Target, a DUF4362 domain-containing protein from Bacillales (possibly just one domain of it): MLLGCQQENETSNPKKIYSTEDVKESDVVDRHGEISNIDIFETFIDHVRSGVKDEIRISVYTTEGDPIFHNLNYDVNKIQYTYDNSQDVYAGTGKGKESTSCSNIESRNTENGVEYYLTECTSEVGNSFYFRVSN

Starting binder, a 117-residue nanobody: QVQLAESGGGLVQPGGSLRLSCSASGGDFKYALMGWYRQAPGKQRELVASIFPVSDTNTNYADSVKGRFTISRDNVEKRVYLEMNNLKPEDTAVYYCNAFYRNGDYWGQGTQVTVSS

The two are predicted to dock like this:
């Protein structure tokens, strides 16, 4: 059973692009501008504004189909942000997880939607978070 | 202090192509949101294209330029480009490079693009 179980699954699903670490039902997912579970993100924003703890992950796919993970953990005082490009084949020497602590998440209106970014972060890693919610 | 300098503007016939370049100095270019804006006479400045920090997979385009214009960045040389194809008279404007960095906007001086017979 264990000797061949993974090989049989792979032959039946040639288009499977999920990583093993993996997009969860609770993730916000951005596939080249098409966003799933946007209500989870909107709830997170509401919780930050109302001082309620919350944690989300935003999974953003590269052009090559590799996921980049953005973890936001609001603990009422700060937003703990983790950028994870461990799965990005083209990341080179910048591959891995990096974290920072930020004071706020802010937005600006644009012609094509609302763009969200982190402010007052302890390191510039926080600038890796820039998320557009399309109209 | 971030400083931006555009080049590559000029006069071109409808259907033609131009490539704009913007060089950046100061700050940490990798962490800047880079963009191209344009302003036609008597109109407000509008976003043409932007490219998100760090990764080049997240871009934003105005509807009027989708499929014709391509933004790209070179984090080593600290440059951002706008490849403009199939140019139309309504693309005539001053084009400005923009950087959004550490919660501030920085602007270049602009480069004129004129699309005319």
């Amino acid at each position: 059973m264990l000797l061949g179980c993974q090989q049989e699954n792979e032959t039946s699903n040639p288009k499977k692009i999920y990583s093993t670490e993996d997009v969860k039902e609770s993730d916000v997912v951005d596939r080249h501008g098409e966003i799933s579970n946007i209500d989870i993100f909107e709830t997170f924003i509401d919780h930050v504004r109302s001082g309620v703890k919350d944690e989300i992950r935003i999974s953003v796919y590269t052009t090559e189909g590799d996921p980049i993970f953005h973890n936001l953990n609001y603990d009422v005082n700060k937003i703990q942000y983790t950028y994870d490009n461990s799965q990005d084949v083209y990341a080179g020497t910048g591959k891995g997880k990096e974290s920072t602590s930020c004071s706020n998440i802010e937005s600006r209106n644009t012609e094509n939607g609302v763009e969200y970014y982190l402010t007052e972060c302890t390191s510039e890693v926080g600038n890796s978070f820039y998320f557009r919610v399309s109209n | 202090q971030v400083q931006l300098a555009e080049s590559g503007g000029g006069l071109v016939q409808p259907g033609g192509s131009l490539r704009l370049s913007c060089s950046a100095s100061g700050g940490d270019f990798k962490y800047a949101l880079m963009g191209w804006y344009r302003q036609a006479p008597g109109k407000q400045r509008e976003l043409v294209a932007s490219i998100f920090p760090v990764s080049d997979t997240n871009t934003n385009y105005a509807d009027s330029v989708k499929g014709r214009f391509t933004i790209s960045r070179d984090n080593v040389e600290k440059r951002v480009y706008l490849e403009m194809n199939n140019l139309k008279p309504e693309d005539t404007a001053v084009y400005y490079c923009n950087a959004f960095y550490r919660n501030g906007d920085y602007w270049g001086q602009g480069t004129q693009v004129t699309v005319s017979s």

The site spans helical target residues E124, V125, N127 and S128, strand residues R108, Y117 and R132, and Y130 in a loop. The nanobody sets Y31 against the helical patch, gathers L33, F52 and P53 around target Y130, and reaches target R108 and Y117 with CDR3. Numbering runs sequentially along each chain, without an antibody scheme.

Every structure and binding outcome here is predicted, not measured. Each step modifies the running best, which at first is the starting binder.

Q: Binder Y31 in CDR1 rests on target E124, V125 and N127, and binder F100 in CDR3 on target R108 and Y117. Suppose Y31Q and F100Y were present. Would the prediction be a poorer binder?

A: Yes, a poorer one, so neither is kept. The variant cannot be placed reliably on the target. Losing the ring at 31 or adding a hydroxyl at 100 could be responsible.

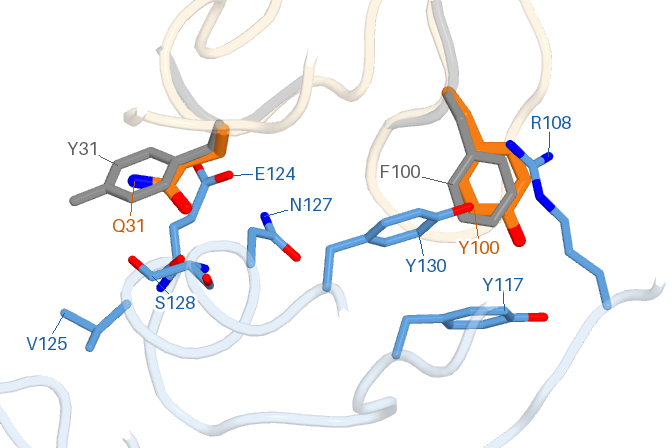
Y31Q and F100Y laid onto the earlier pose, with old side chains gray, new ones orange, and target residues, including R108, Y117 and E124, blue. These views use one predicted model apiece and draw its polar contacts as dashes; the discussion ignores those that don't recur across predictions.

Q: Binder D28 in CDR1 sits near the like charge of target E124, which forms a salt bridge with binder R102 in CDR3. Do D28N and R102A render the nanobody less effective in predicted binding?

A: No, more effective, and this becomes the running best. N28 hydrogen-bonds to target E124, while A102 grazes target Y117, L118, T119 and N127. Binder Y101 stops packing against target E124. Replacing repulsion with a hydrogen bond may outweigh the lost salt bridge, but neither substitution is tested alone.

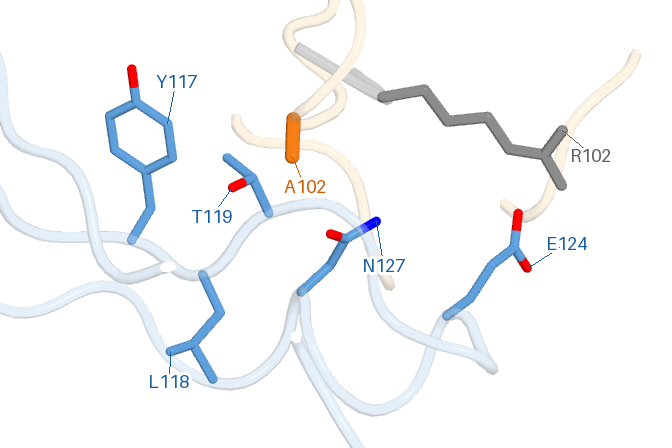
R102A with target Y117, L118, T119, E124 and N127.

Q: Quick sanity check on Y31L, which replaces the ring lying against target E124, V125 and N127: predicted gain, loss, or wash?

A: A large loss, with no dependable pose, so Y31 stays. Hydrophobicity alone seems insufficient here, as leucine lacks tyrosine's flat face and hydroxyl.

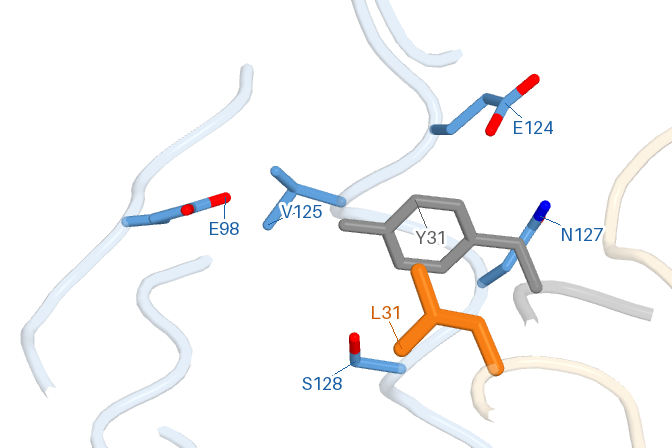
Y31L with target E98, E124, V125, N127 and S128.

Q: I need predicted binding at least as good as the running best. Binder V54 in CDR2 leans on target S128. Does V54Y clear that bar?

A: No, it falls far short and is dropped. No convincing complex emerges, possibly because a bulky, rigid ring cannot fit beside the target's helical patch.

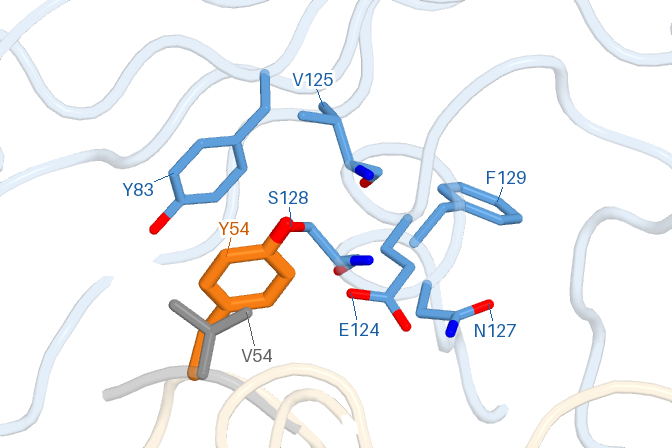
V54Y laid onto the earlier pose, near target Y83, N127 and S128.

Q: Binder N58 in CDR2 only brushes target V60. Suppose N58V were present. Would we expect a poorer binder?

A: No, about as good as before, and the running best keeps N58. Valine makes glancing contact with target V60 and I68, and binder V54 picks up target Y83. These changes appear too marginal to matter in this pose.

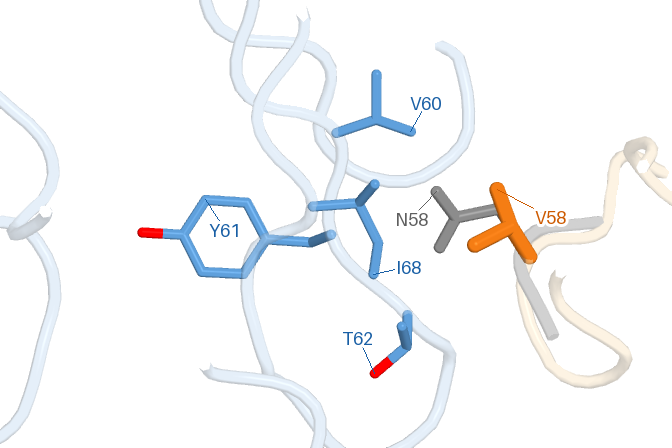
N58V with target V60, Y61, T62 and I68, the old binder laid onto the new pose.

Q: Binder L33 in CDR1 sits against target Y130. Does L33F make the modelled binding less effective?

A: Yes, far less effective, so L33 stays. The variant has no trustworthy placement. The larger phenylalanine may crowd target Y130, which already has binder F52 and P53 around it.

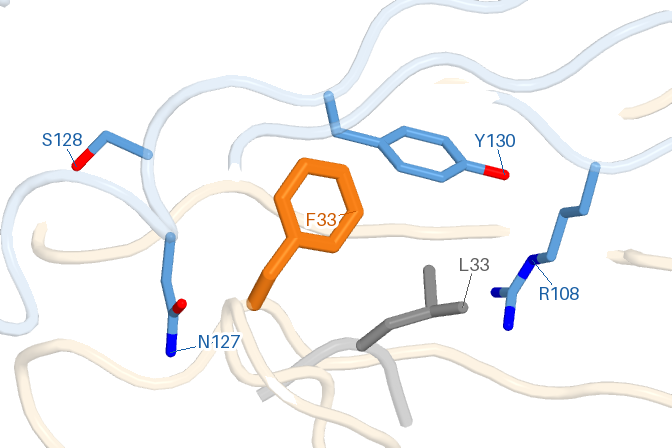
L33F with target R108, N127, S128 and Y130.

Q: Binder L33 and P53 (CDR2) both contact target Y130, while binder F100 contacts target Y117. Quick check on L33M, P53K and F100I together: predicted gain, loss, or wash?

A: A large loss, and all are discarded. Without a reliable pose, contacts cannot identify the cause. Losing proline's rigidity, adding a charge or reshaping the hydrophobic contacts could each contribute.

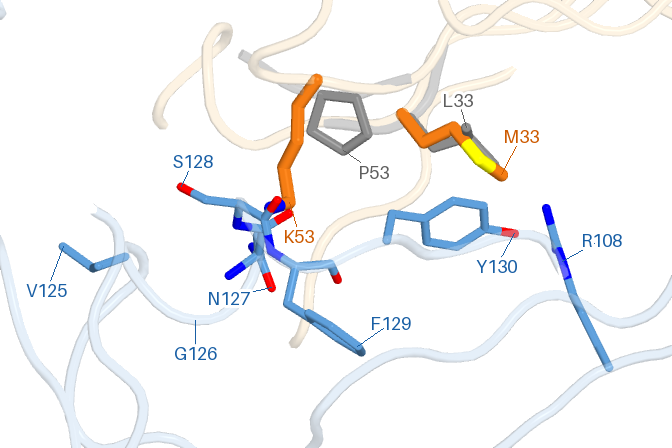
P53K and L33M laid onto the earlier pose, near target N127, S128 and Y130.

Q: Binder Y31 lies on the helical patch, the backbone of binder T59 in CDR2 hydrogen-bonds to target R132, and binder F100 meets target Y117. Is a variant with Y31K, T59N and F100E expected to at least match the running best?

A: No, it falls far short and is set aside. Its binding position is unresolved. Trading aromatic packing for charged side chains is a plausible cause, though the effects cannot be separated.

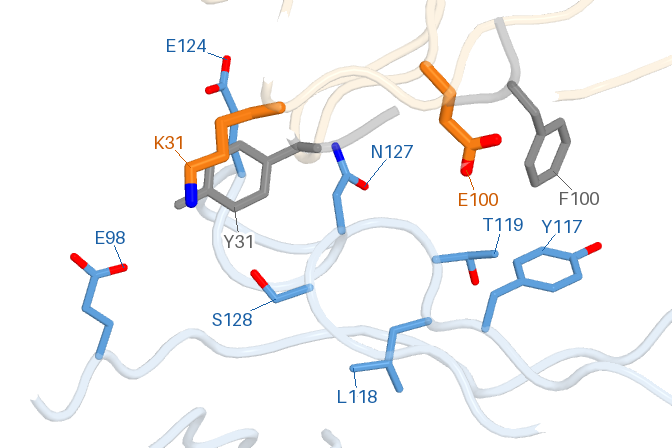
Y31K and F100E with target residues including E98, Y117, E124 and N127.

Q: Binder V54 contacts target S128. In CDR3, Y101 skims target N127 and N103 has no steady partner. Suppose V54Q, Y101F and N103P were present. Would the predicted binder be poorer?

A: No, better, and all three carry forward. The pose shifts, and binder Y31 loses its packing against target N127. Q54 nestles against target Y83 and S128 and hydrogen-bonds to target E98 and S128. F101 lightly touches target E124 and N127, as P103 does target Y117. A flexible amide may suit this partly polar spot better than valine or the earlier tyrosine, but the gain belongs to the whole set.

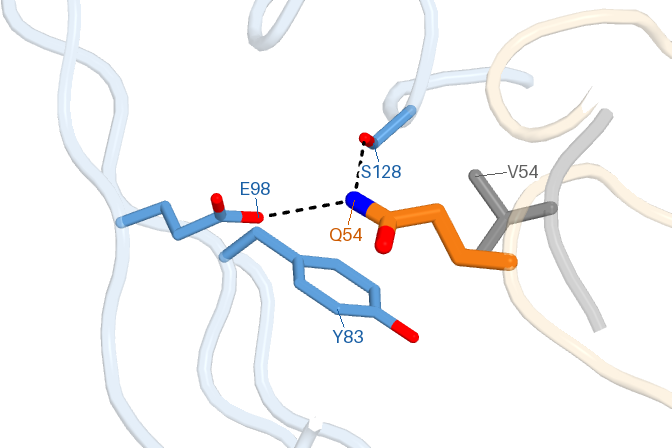
V54Q with target Y83, E98 and S128.

Q: Binder F52 in CDR2 rests on target Y130. Does F52R render the nanobody less effective in the prediction?

A: No, more effective, giving a new running best. R52 still lies against target Y130, hydrogen-bonds to its backbone, reaches target V60 and forms a salt bridge with target D30. Arginine's long stem probably preserves packing while its charged tip finds partners that phenylalanine cannot use.

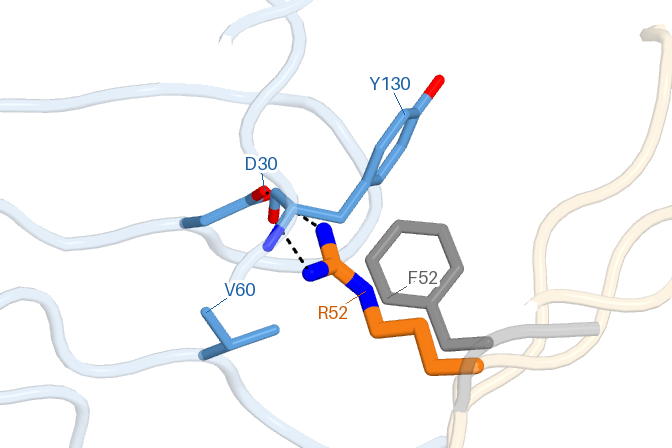
F52R with target D30, V60 and Y130.

Q: Binder Y31 now hydrogen-bonds to target E98, covers target E124 and V125, and makes a backbone hydrogen bond to target N127. Quick sanity check on Y31D: predicted gain, loss, or wash?

A: A large loss, so tyrosine stays. No credible pose is found. Aspartate removes the ring and would put a negative charge near target E98 and E124, likely adding repulsion to the lost packing.

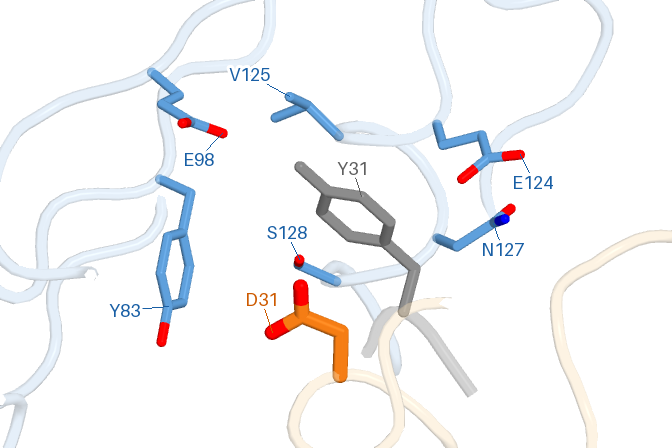
Y31D with target residues including E98, E124, V125 and N127.

Q: Binder R52 engages target D30, V60 and Y130. Binder F100 lies against target R108 and Y117, with a backbone hydrogen bond to target N127. If the bar is the running best, are R52L and F100L together predicted to clear it?

A: No, they fall far short and are dropped. The complex is too uncertain to read. Leucine cannot keep the salt bridge at 52 and offers less surface at 100, so either could matter.

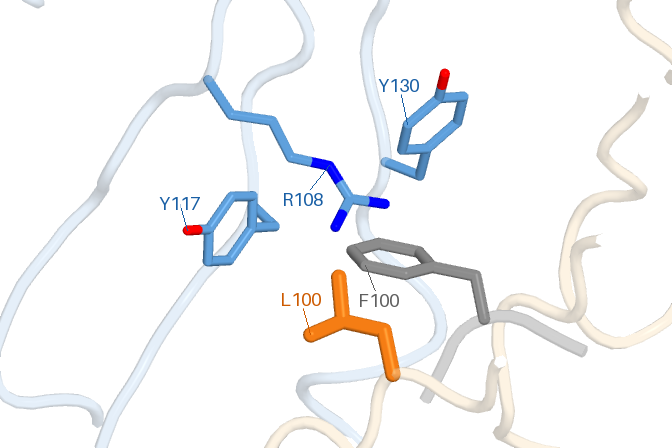
F100L with target R108, Y117 and Y130.

Q: Binder A102 now tucks against target Y117, and its backbone hydrogen-bonds to target N127. Suppose A102H were present. Would the computed result be a poorer binder?

A: Yes, a far poorer one, and alanine remains. There is no firm pose to inspect. Arginine was accommodated in the starting design, so size alone may not explain it, but a rigid ring may fit badly where CDR3 now sits.

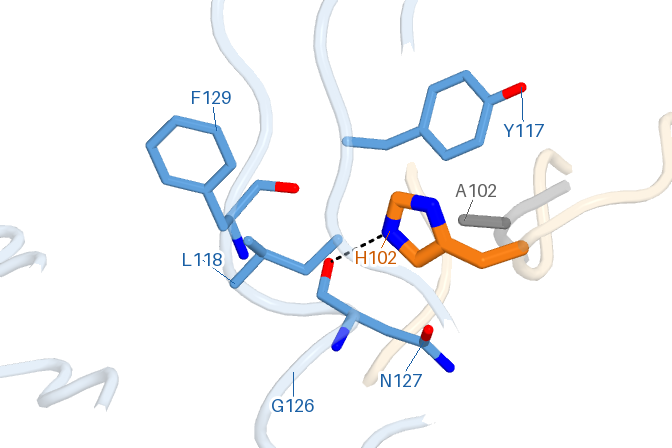
A102H with target Y117, L118, G126, N127 and F129.

Q: Binder N58 now sits against target T62. In this setting, does N58V make predicted binding less effective?

A: No, more effective, and it joins the running best. V58 itself only grazes target T63, but binder T57 gains packing against target V60 and T62. Binder D56 also ends up near the like charge of target E64. The benefit seems indirect, through how CDR2 settles, which could explain why the same substitution was neutral in the earlier pose.

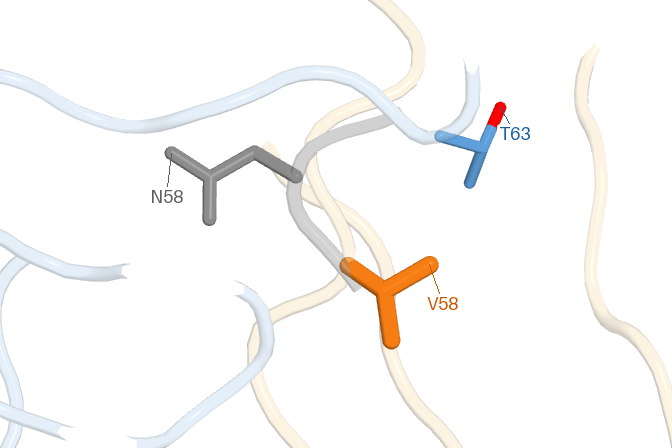
N58V with target T63, the old binder laid onto the new pose.

Q: Binder R52 pairs with target D30, lies on target V60 and hydrogen-bonds to the backbone of target Y130. Quick check on R52I: predicted gain, loss, or wash?

A: Loss, so R52 stays. I52 merely brushes target Y130, and binder T57 loses its packing against target V60 and T62. Binder P53 gains contact with target N127, binder T57 makes a backbone hydrogen bond to target T63, and binder D56 is no longer close to target E64. Apparently these do not make up for the lost packing and arginine's polar interactions.

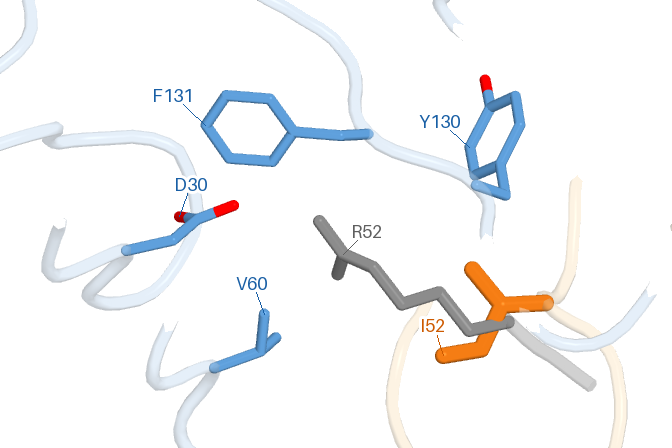
R52I with target D30, V60, Y130 and F131.

The best design overall carries D28N, F52R, V54Q, N58V, Y101F, R102A and N103P. It is predicted to bind far better than the start, with a confidently modelled interface.

Final sequence: QVQLAESGGGLVQPGGSLRLSCSASGGNFKYALMGWYRQAPGKQRELVASIRPQSDTVTNYADSVKGRFTISRDNVEKRVYLEMNNLKPEDTAVYYCNAFFAPGDYWGQGTQVTVSS

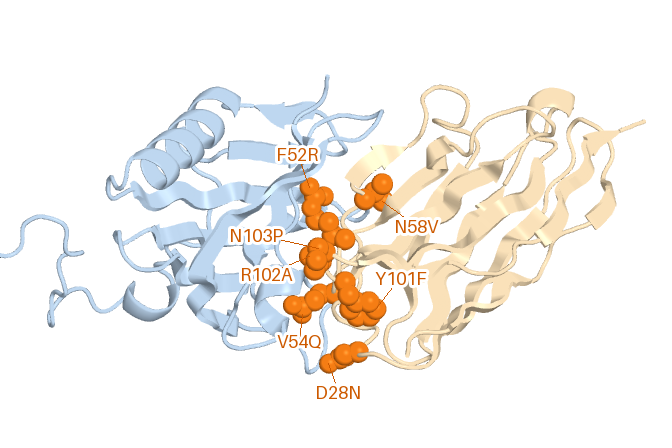
The final complex, with the target pale blue, the binder pale orange, and side chains that differ from the start as orange spheres.

For this target, the predictions favor close packing supported by well-placed polar groups. The clearest cases are tyrosine at binder position 31, covering target E124 and V125 while bonding to target E98, and arginine at 52, pairing with target D30. Leucine at 33 suits target Y130, and alanine at 102 suits target Y117. Valine at 58 helps only in the later setting, where binder T57 can lie against target V60 and T62.

With less certainty, because they arrive alongside other substitutions, the predictions favor neutral amides at 28 and 54, facing target E124 and E98 respectively. Binder F100 against target R108 and Y117 looks worth keeping, though it is never changed alone. Binder N60 and D105 hold target R132 and R108 but go untested.

The predictions disfavor giving up the tyrosine at 31, swapping the arginine at 52 for a hydrophobic residue, and introducing aromatic rings at 33, 54 or 102.